The target was a bacterial peptidyl-prolyl cis-trans isomerase.

Target sequence: MIKKNSVVSLSYCLKNSNGVELDKADKDRPFAYLHGVGQMIPGLEKELQGLAVGDKKEVTVPPAEGYGEFNPQLKIEVDRANFPKDADIQPGMQFEGQGDGGTRTVFTVKAVVGDKIQVDGNHPLAGETLHFSIEITGVRDATEEELSHGHAHGEGGAHHH

Starting binder sequence: SSALWRFKLINLLMDSIVRLKESGEARSPEEYVDRLIEVAIRFGRENGVDIDSEEFREFALDIAYYALYYHSGIPAPYQR

Here is the predicted structure of the unmutated complex.
């Protein structure tokens, strides 16, 4: 059963409230994480506690427990002069700046209009209610090495004796 | 300049994690970060950046975790 310090493998399909698929991990390439240490969004991690291999669960995560509420203050326009002069600035590129309250935030370029750059510091899933369809494909205790070295996901890294 | 290599590295790692997800080479948060750090080190060597500096190491690690947060459906929120 899944508990603190379990290494959990799972497959999932993530959809928004309109049924649009946002992400997935198939059973042939499952996602793995260390349970109970904050490596997973809290709205999902709490629902996986106590599940076992083969268990399936539908989980709904509101924005506050997922990737946050959409913040319109993070959509801003900046002067091209704030970027390195030799940088090729195009939509989809990212850069580091200061967000709401002065916190360090990564922004995505949305548009280039003359000498102005329109950027967005929101996560792509900000404001989304997340609908997960999950199947537990593996559960084991973490090894002492995984717990002590920050390699808590030793499924890919430390298969040594 | 420092601002230029930082900009290039951010975008390299953001592209690299998409390819890692598609290939299935990494299957855990730690494996993703380790692979992105390898990419960052290669970038630093090829671009004459001091890969042993704390500035480079701290920035590369921070951006690797951010890339995972940005492009993954389930990892914990990015906090600094």

All structures and binding outcomes described here were predicted by a model, and none was measured experimentally.

The first candidate carried the binder mutations F7M+E31K. Phe7, in the first helix, lay against the target's Ala87, Ile89, Met93 and Phe95, while Glu31, in the second, only grazed the target's His153. Predicted binding was greatly reduced. The model could not place the candidate reliably, possibly because flexible methionine suited this hydrophobic patch less than a ring, although the charge reversal may also have contributed.

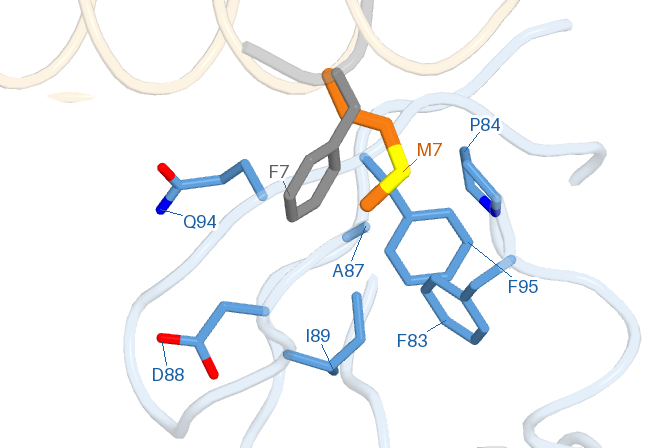
F7M overlaid on the earlier pose near target Ala87, Ile89 and Phe95, with the old side chain gray, the new one orange and target residues blue. Throughout, dashed lines are the polar contacts of just the one model drawn; only those that persist from model to model count as bonds in the text.

K21L+S72T changed a first-helix lysine that formed a salt bridge with the target's Asp23, and a loop serine at the fringe of the target's Asp23 and Tyr67. The pair was strongly disfavored by the calculation, and no dependable complex emerged. Leucine cannot pair with a carboxylate, which offered one possible explanation.

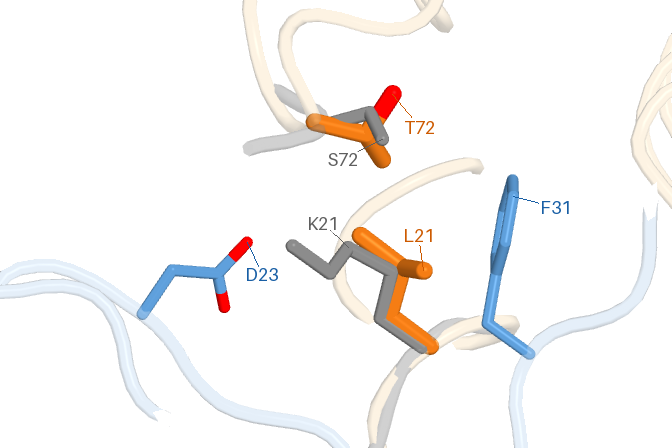
K21L and S72T overlaid on the earlier pose beside target Asp23 and Phe31.

In A3L+I74P, the original Ala3 scarcely reached the target's Pro84. Ile74, in the C-terminal loop, touched the target's Tyr12 and Phe31 and made a backbone hydrogen bond to its Tyr67. This candidate was a better predicted binder and became the running best. Leu3 now rested on Pro84, as did the binder's Phe7, whereas Pro74 retained only the Phe31 contact. Fuller coverage of Pro84 or a stiffer loop may have outweighed those losses.

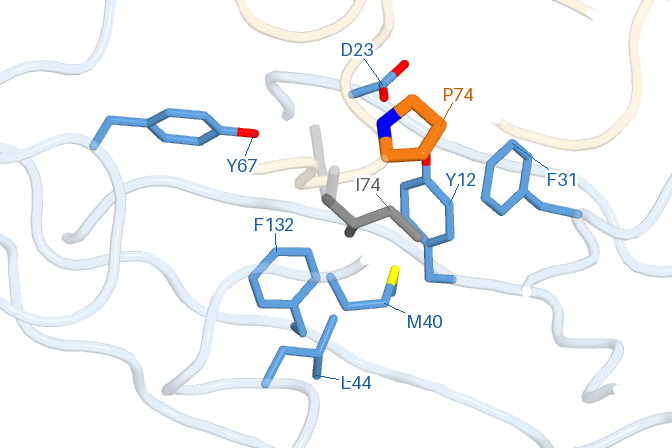
I74P among target Tyr12, Phe31 and Tyr67.

D34S+E58V replaced two helical acids. Asp34 had no lasting contact with the target, and Glu58 only brushed the target's Arg104. The modelled interaction became far weaker, with no trustworthy pose. Such sparse contacts did not explain the result.

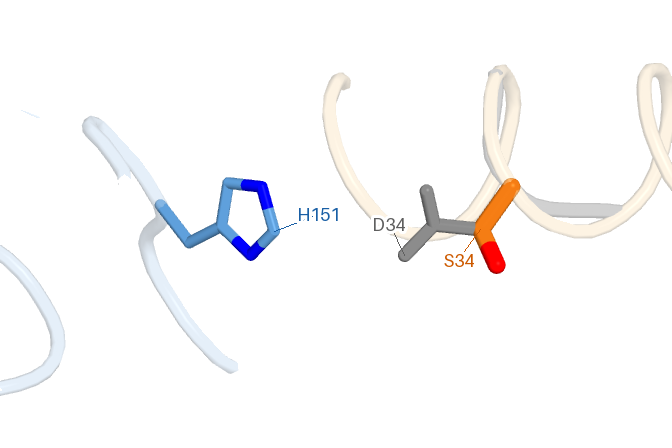
D34S overlaid on the earlier pose near target His151.

Y69F+P77A altered Tyr69, which sat in the third helix against the target's Tyr67 and His123, and the loop residue Pro77, which covered the target's Gly38 to Ile41. The change was computed to be highly unfavorable. The binder shifted: Phe69 met the target's Pro42 and Tyr67 but lost His123, including a backbone hydrogen bond, and Ala77 left its former site. Either mutation could have unsettled this end of the interface.

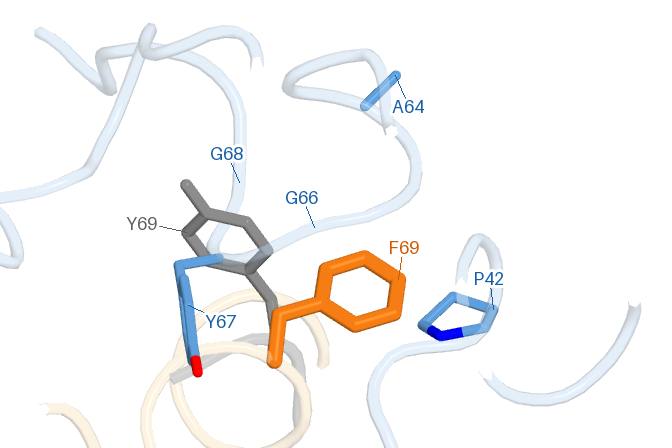
Y69F near target Pro42 and Tyr67, with the old binder overlaid on the new pose.

S28I+Y32H involved a loop serine hydrogen-bonded to the backbone of the target's Ala152 and a second-helix tyrosine that skimmed the target's Phe31. Predicted binding was essentially unchanged, and the running best was retained. Neither new side chain made substantial contact, but the binder's Arg27 gained a salt bridge to the target's Asp23 and hydrogen bonds nearby, perhaps offsetting the loss.

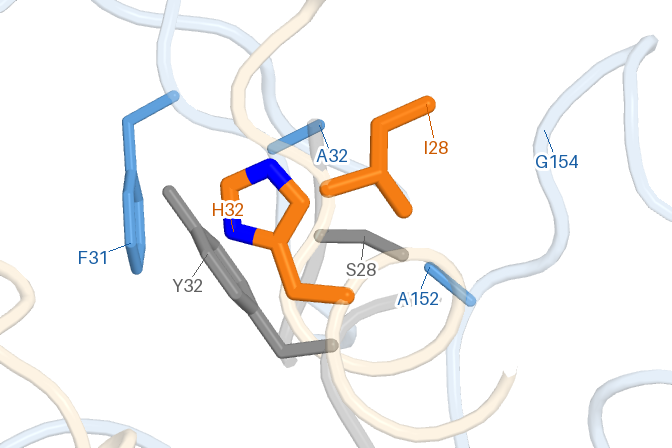
S28I and Y32H near target Phe31, Ala32 and Ala152.

R27K+I63V made two conservative substitutions. The loop residue Arg27 shared a backbone hydrogen bond with the target's Ala32 and lay against its like-charged Arg29; Ile63, in the third helix, made glancing contact with the target's Val106. The result was a much poorer predicted binder that could not be positioned with confidence. Since lysine preserves both charge and backbone, the contacts gave no clear reason.

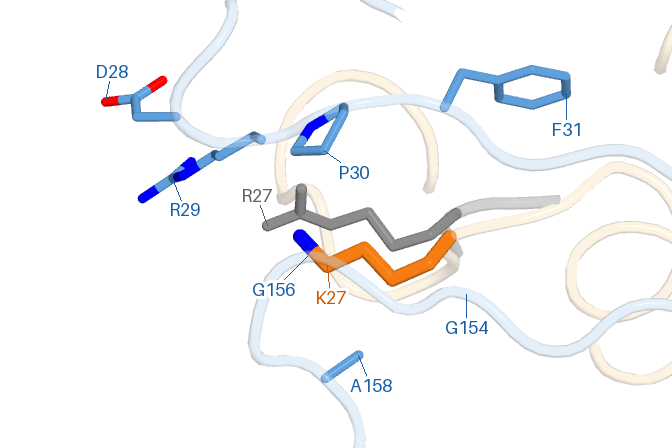
R27K overlaid on the earlier pose beside target Arg29, Pro30 and Phe31.

E31D+P77K shortened Glu31, by then hydrogen-bonded to the backbone of the target's Gly154, and replaced the proline lying across the target's Gly38 to Ile41. The calculation heavily disfavored this combination and gave no reliable arrangement. Aspartate has less reach and suits a helix less well than glutamate, and removing the proline may have loosened the loop, but these effects could not be separated.

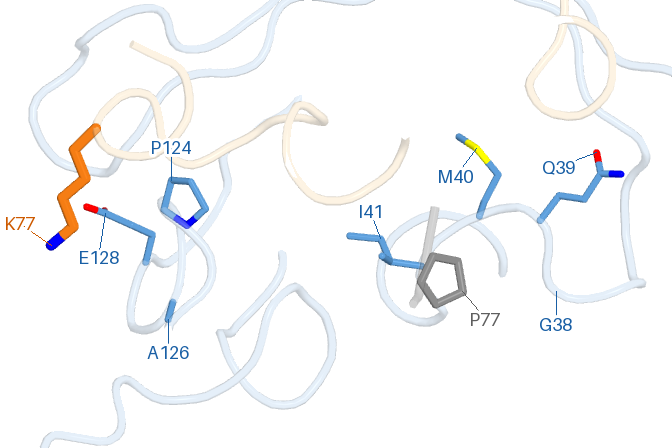
P77K overlaid on the earlier pose near target Gly38, Gln39, Met40 and Ile41.

In Y70H+A76Y, the outgoing third-helix tyrosine touched the target's Gln94 and Pro124 and hydrogen-bonded to its Thr108. Ala76, in the loop, lightly contacted the target's Gln39, Ile41 and Tyr67. Predicted binding fell sharply, leaving the pose uncertain. Histidine may have been too short to reach Thr108, or tyrosine too bulky for position 76.

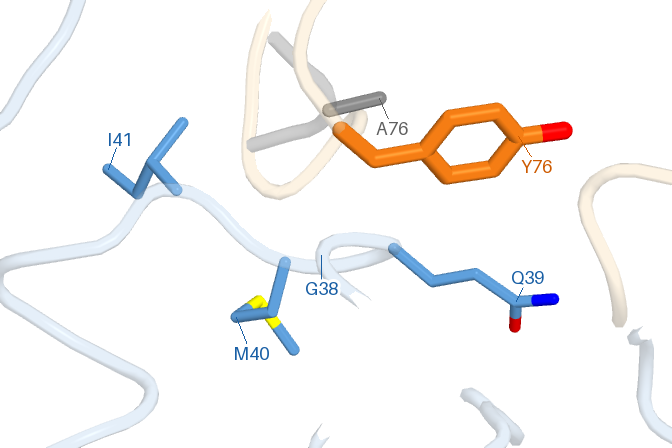
A76Y beside target Gln39, Met40 and Ile41.

F7L+K21R revisited the binder's Phe7, now surrounded by the target's Pro84, Ala87, Ile89, Met93 and Phe95, and the lysine paired with the target's Asp23. This was computed to be very unfavorable, and no convincing complex formed. Arginine could in principle have kept the salt bridge, so the result, like that with methionine, hinted that position 7 needed an aromatic ring. Neither replacement was tested alone.

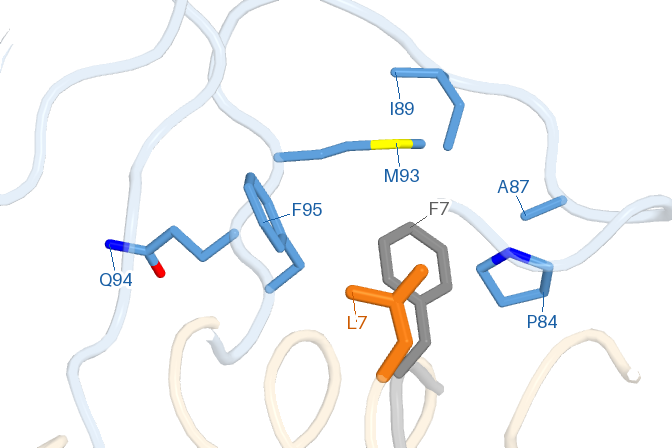
F7L overlaid on the earlier pose among target Pro84, Ile89, Met93 and Phe95.

R6Q+D62L neutralized two charges. Arg6, in the first helix, formed a salt bridge with the target's Glu96 while lying near its Arg104, which the binder's Asp62 approached loosely from the third helix. The modelled interaction weakened greatly, and the binder's placement was unresolved. Losing charge complementarity with these two target residues may have cost more than was gained by relieving the repulsion between arginines.

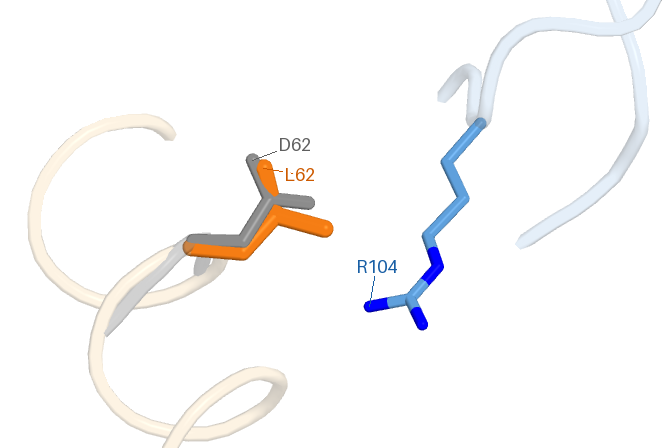
D62L overlaid on the earlier pose next to target Arg104.

E30Q+Y66S changed a second-helix glutamate that touched the target's His151 and hydrogen-bonded to its Gln39 and Ala152, along with a third-helix tyrosine resting on the target's Val106. The candidate was a poorer predicted binder. Gln30 lost both hydrogen bonds, Ser66 hardly reached Val106, and the binder's Arg6 no longer paired with the target's Glu96. Both polar and hydrophobic losses probably mattered.

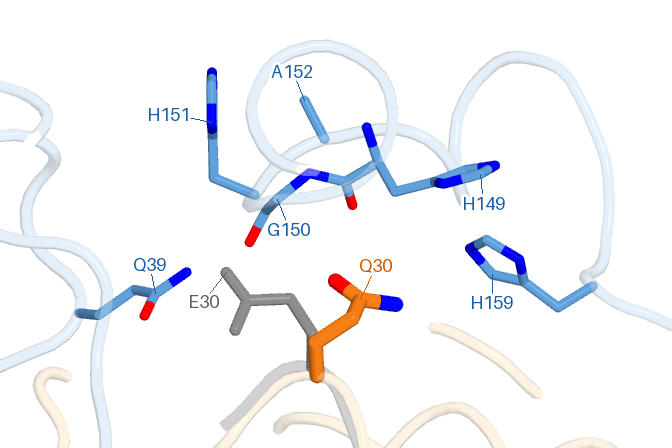
E30Q near target Gln39, His151 and Ala152.

L3E+I10T made the first helix more polar. Leu3 had contacted the target's Pro84, and Ile10 its Gln94, Phe95 and Glu96. Predicted binding was improved, making this the running best. Glu3 still lay on Pro84, while Thr10 kept Gln94 and Phe95 and exchanged Glu96 for the target's Val106. The binder's Leu4 gained the target's Asp86 and Ala87, and its Tyr66 gained Thr105. The smaller threonine may have let the helices settle more closely, although its contribution was not isolated.

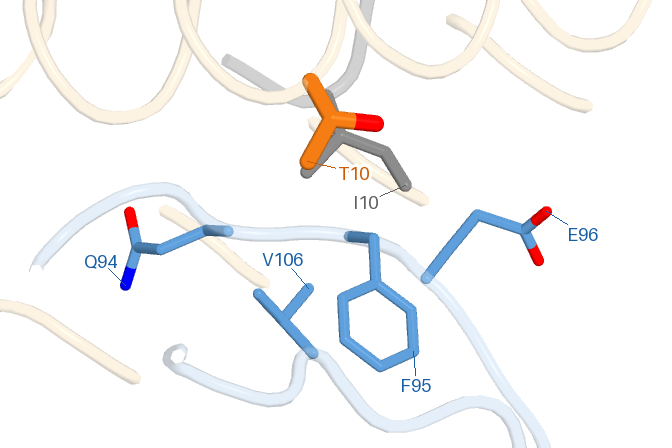
I10T against target Gln94, Phe95, Glu96 and Val106.

E3Q+F59L altered the glutamate on the target's Pro84 and a third-helix phenylalanine on the target's Glu96. The calculation showed no clear preference, so the running best stood. Both replacements kept those contacts, suggesting that neither the charge at position 3 nor the ring at position 59 was essential.

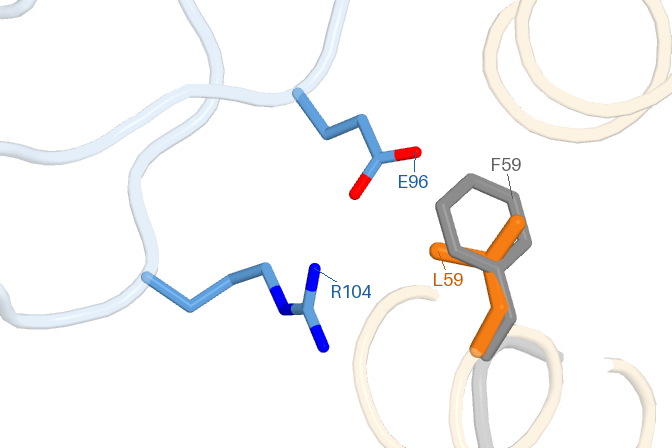
F59L beside target Glu96 and Arg104.

N11H+Y66A replaced Asn11, which hydrogen-bonded from the first helix to the backbone of the target's Gln94, and Tyr66, which covered the target's Thr105 and Val106 and bonded to the latter's backbone. The modelled interaction was much weaker. His11 touched the target's Met93 instead, Ala66 only grazed Val106, and both hydrogen bonds disappeared. As with serine, a small residue at position 66 appeared unable to cover this strand, though His11 may have shared responsibility.

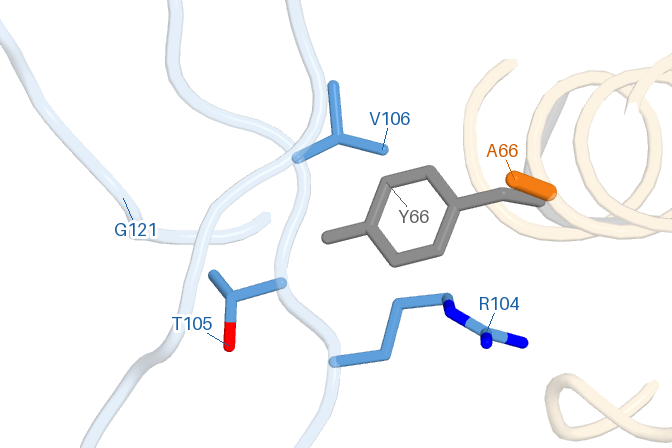
Y66A facing target Arg104, Thr105 and Val106.

T10L+S72F enlarged the threonine contacting the target's Gln94, Phe95 and Val106, and the loop serine bordering its Asp23 and Tyr67. Predicted binding was markedly reduced. Phe72 made a backbone hydrogen bond to Tyr67, but Leu10 lost Val106, and the binder's third helix lost contacts with the target's Arg104 and Thr105. Position 10 may have preferred a β-branched residue, such as threonine or isoleucine, or the new ring may have displaced the loop.

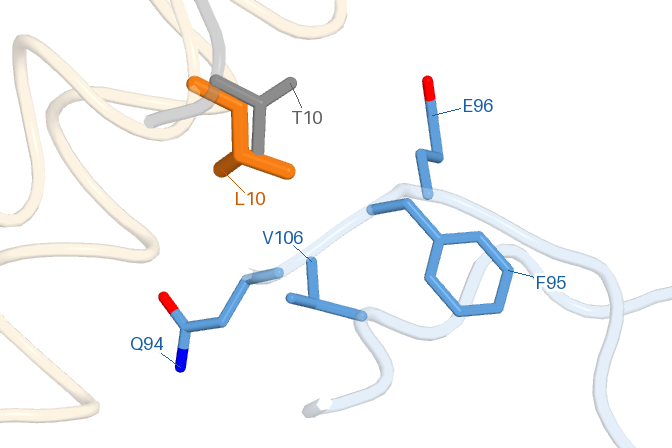
T10L near target Gln94, Phe95 and Val106.

P74I+P77K removed two loop prolines, Pro74 on the target's Phe31 and Pro77 on its Gly38, Met40 and Ile41. The pair was favored by the calculation and became the running best. Ile74 entered a hydrophobic pocket formed by the target's Tyr12, Met40, Leu44 and Phe132, with backbone hydrogen bonds to its Ile41 and Tyr67. Lys77 hydrogen-bonded to the target's Thr103 and the backbone of its Arg104. Because Ile74 had sat differently in the starting design, and Lys77 had been disfavored alongside Asp31 and Pro74, the gain probably reflected a loop rearrangement that depended on context.

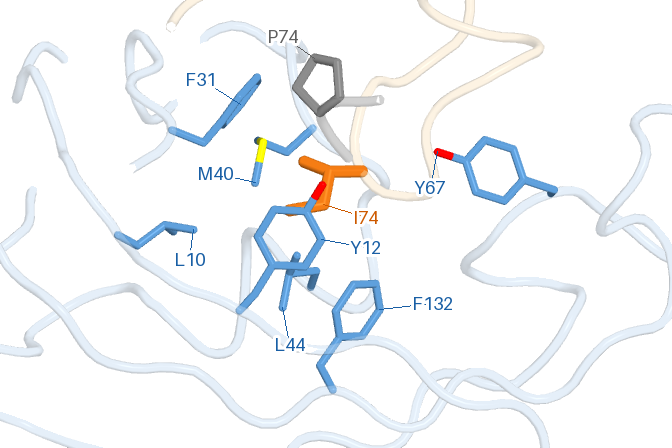
P74I among target Tyr12, Met40, Leu44 and Phe132, with the old binder overlaid on the new pose.

L4A+M14T shrank two first-helix residues: Leu4, against the target's Pro84, Asp86 and Ala87, and Met14, against its Gln94 and Val106. This gave a far poorer predicted binder. Ala4 kept only a faint contact with Pro84, and Thr14 hydrogen-bonded to Gln94 but lost Val106. One new hydrogen bond apparently could not compensate for the lost packing.

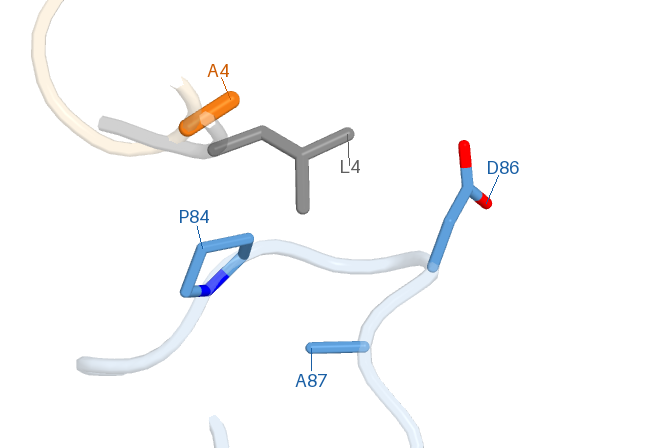
L4A beside target Pro84, Asp86 and Ala87.

The best design overall was therefore the P74I+P77K candidate, which differed from the start by A3E+I10T+P77K, position 74 having returned to isoleucine. It was a far better predicted binder than the starting design, with a confidently modelled interface.

Final binder sequence: SSELWRFKLTNLLMDSIVRLKESGEARSPEEYVDRLIEVAIRFGRENGVDIDSEEFREFALDIAYYALYYHSGIPAKYQR

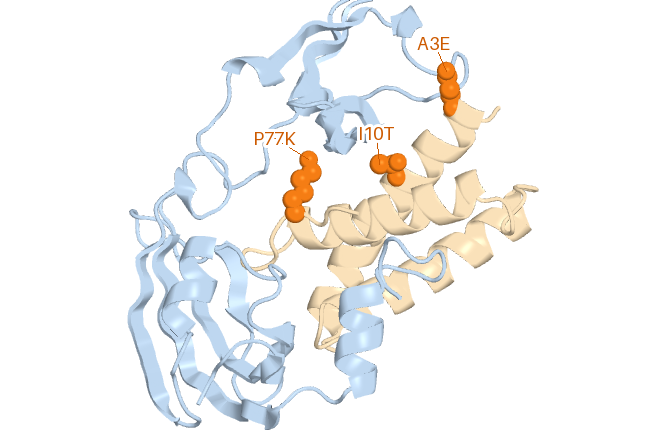
The final complex, with the target pale blue, the binder pale orange and side chains differing from the start shown as orange spheres.

Mutations were always made in pairs, so preferences at single positions remained inferences. In the binder's first helix, the predictions favored an aromatic Phe7 on the target's Ile89, Met93 and Phe95, flanked by sizeable nonpolar residues at positions 4 and 14. A compact threonine at position 10 and the hydrogen-bonding Asn11 suited the target's strand around Gln94. In the third helix, they favored tyrosines at positions 66, 69 and 70, which combined packing with hydrogen bonds to the target's Val106, His123 and Thr108, respectively.

In the binder's loop, the predictions favored hydrophobic Ile74 in the target's Tyr12, Met40, Leu44 and Phe132 pocket, together with a long hydrogen-bond donor, Lys77. They also favored retaining Lys21 and Asp62 opposite the target's Asp23 and Arg104. Binder positions 3, 28, 32 and 59 appeared tolerant. The changes to avoid, by these predictions, were shrinking the large anchoring side chains, removing complementary charges and adding bulk at positions 72 or 76. Even conservative or seemingly peripheral substitutions could not be assumed harmless.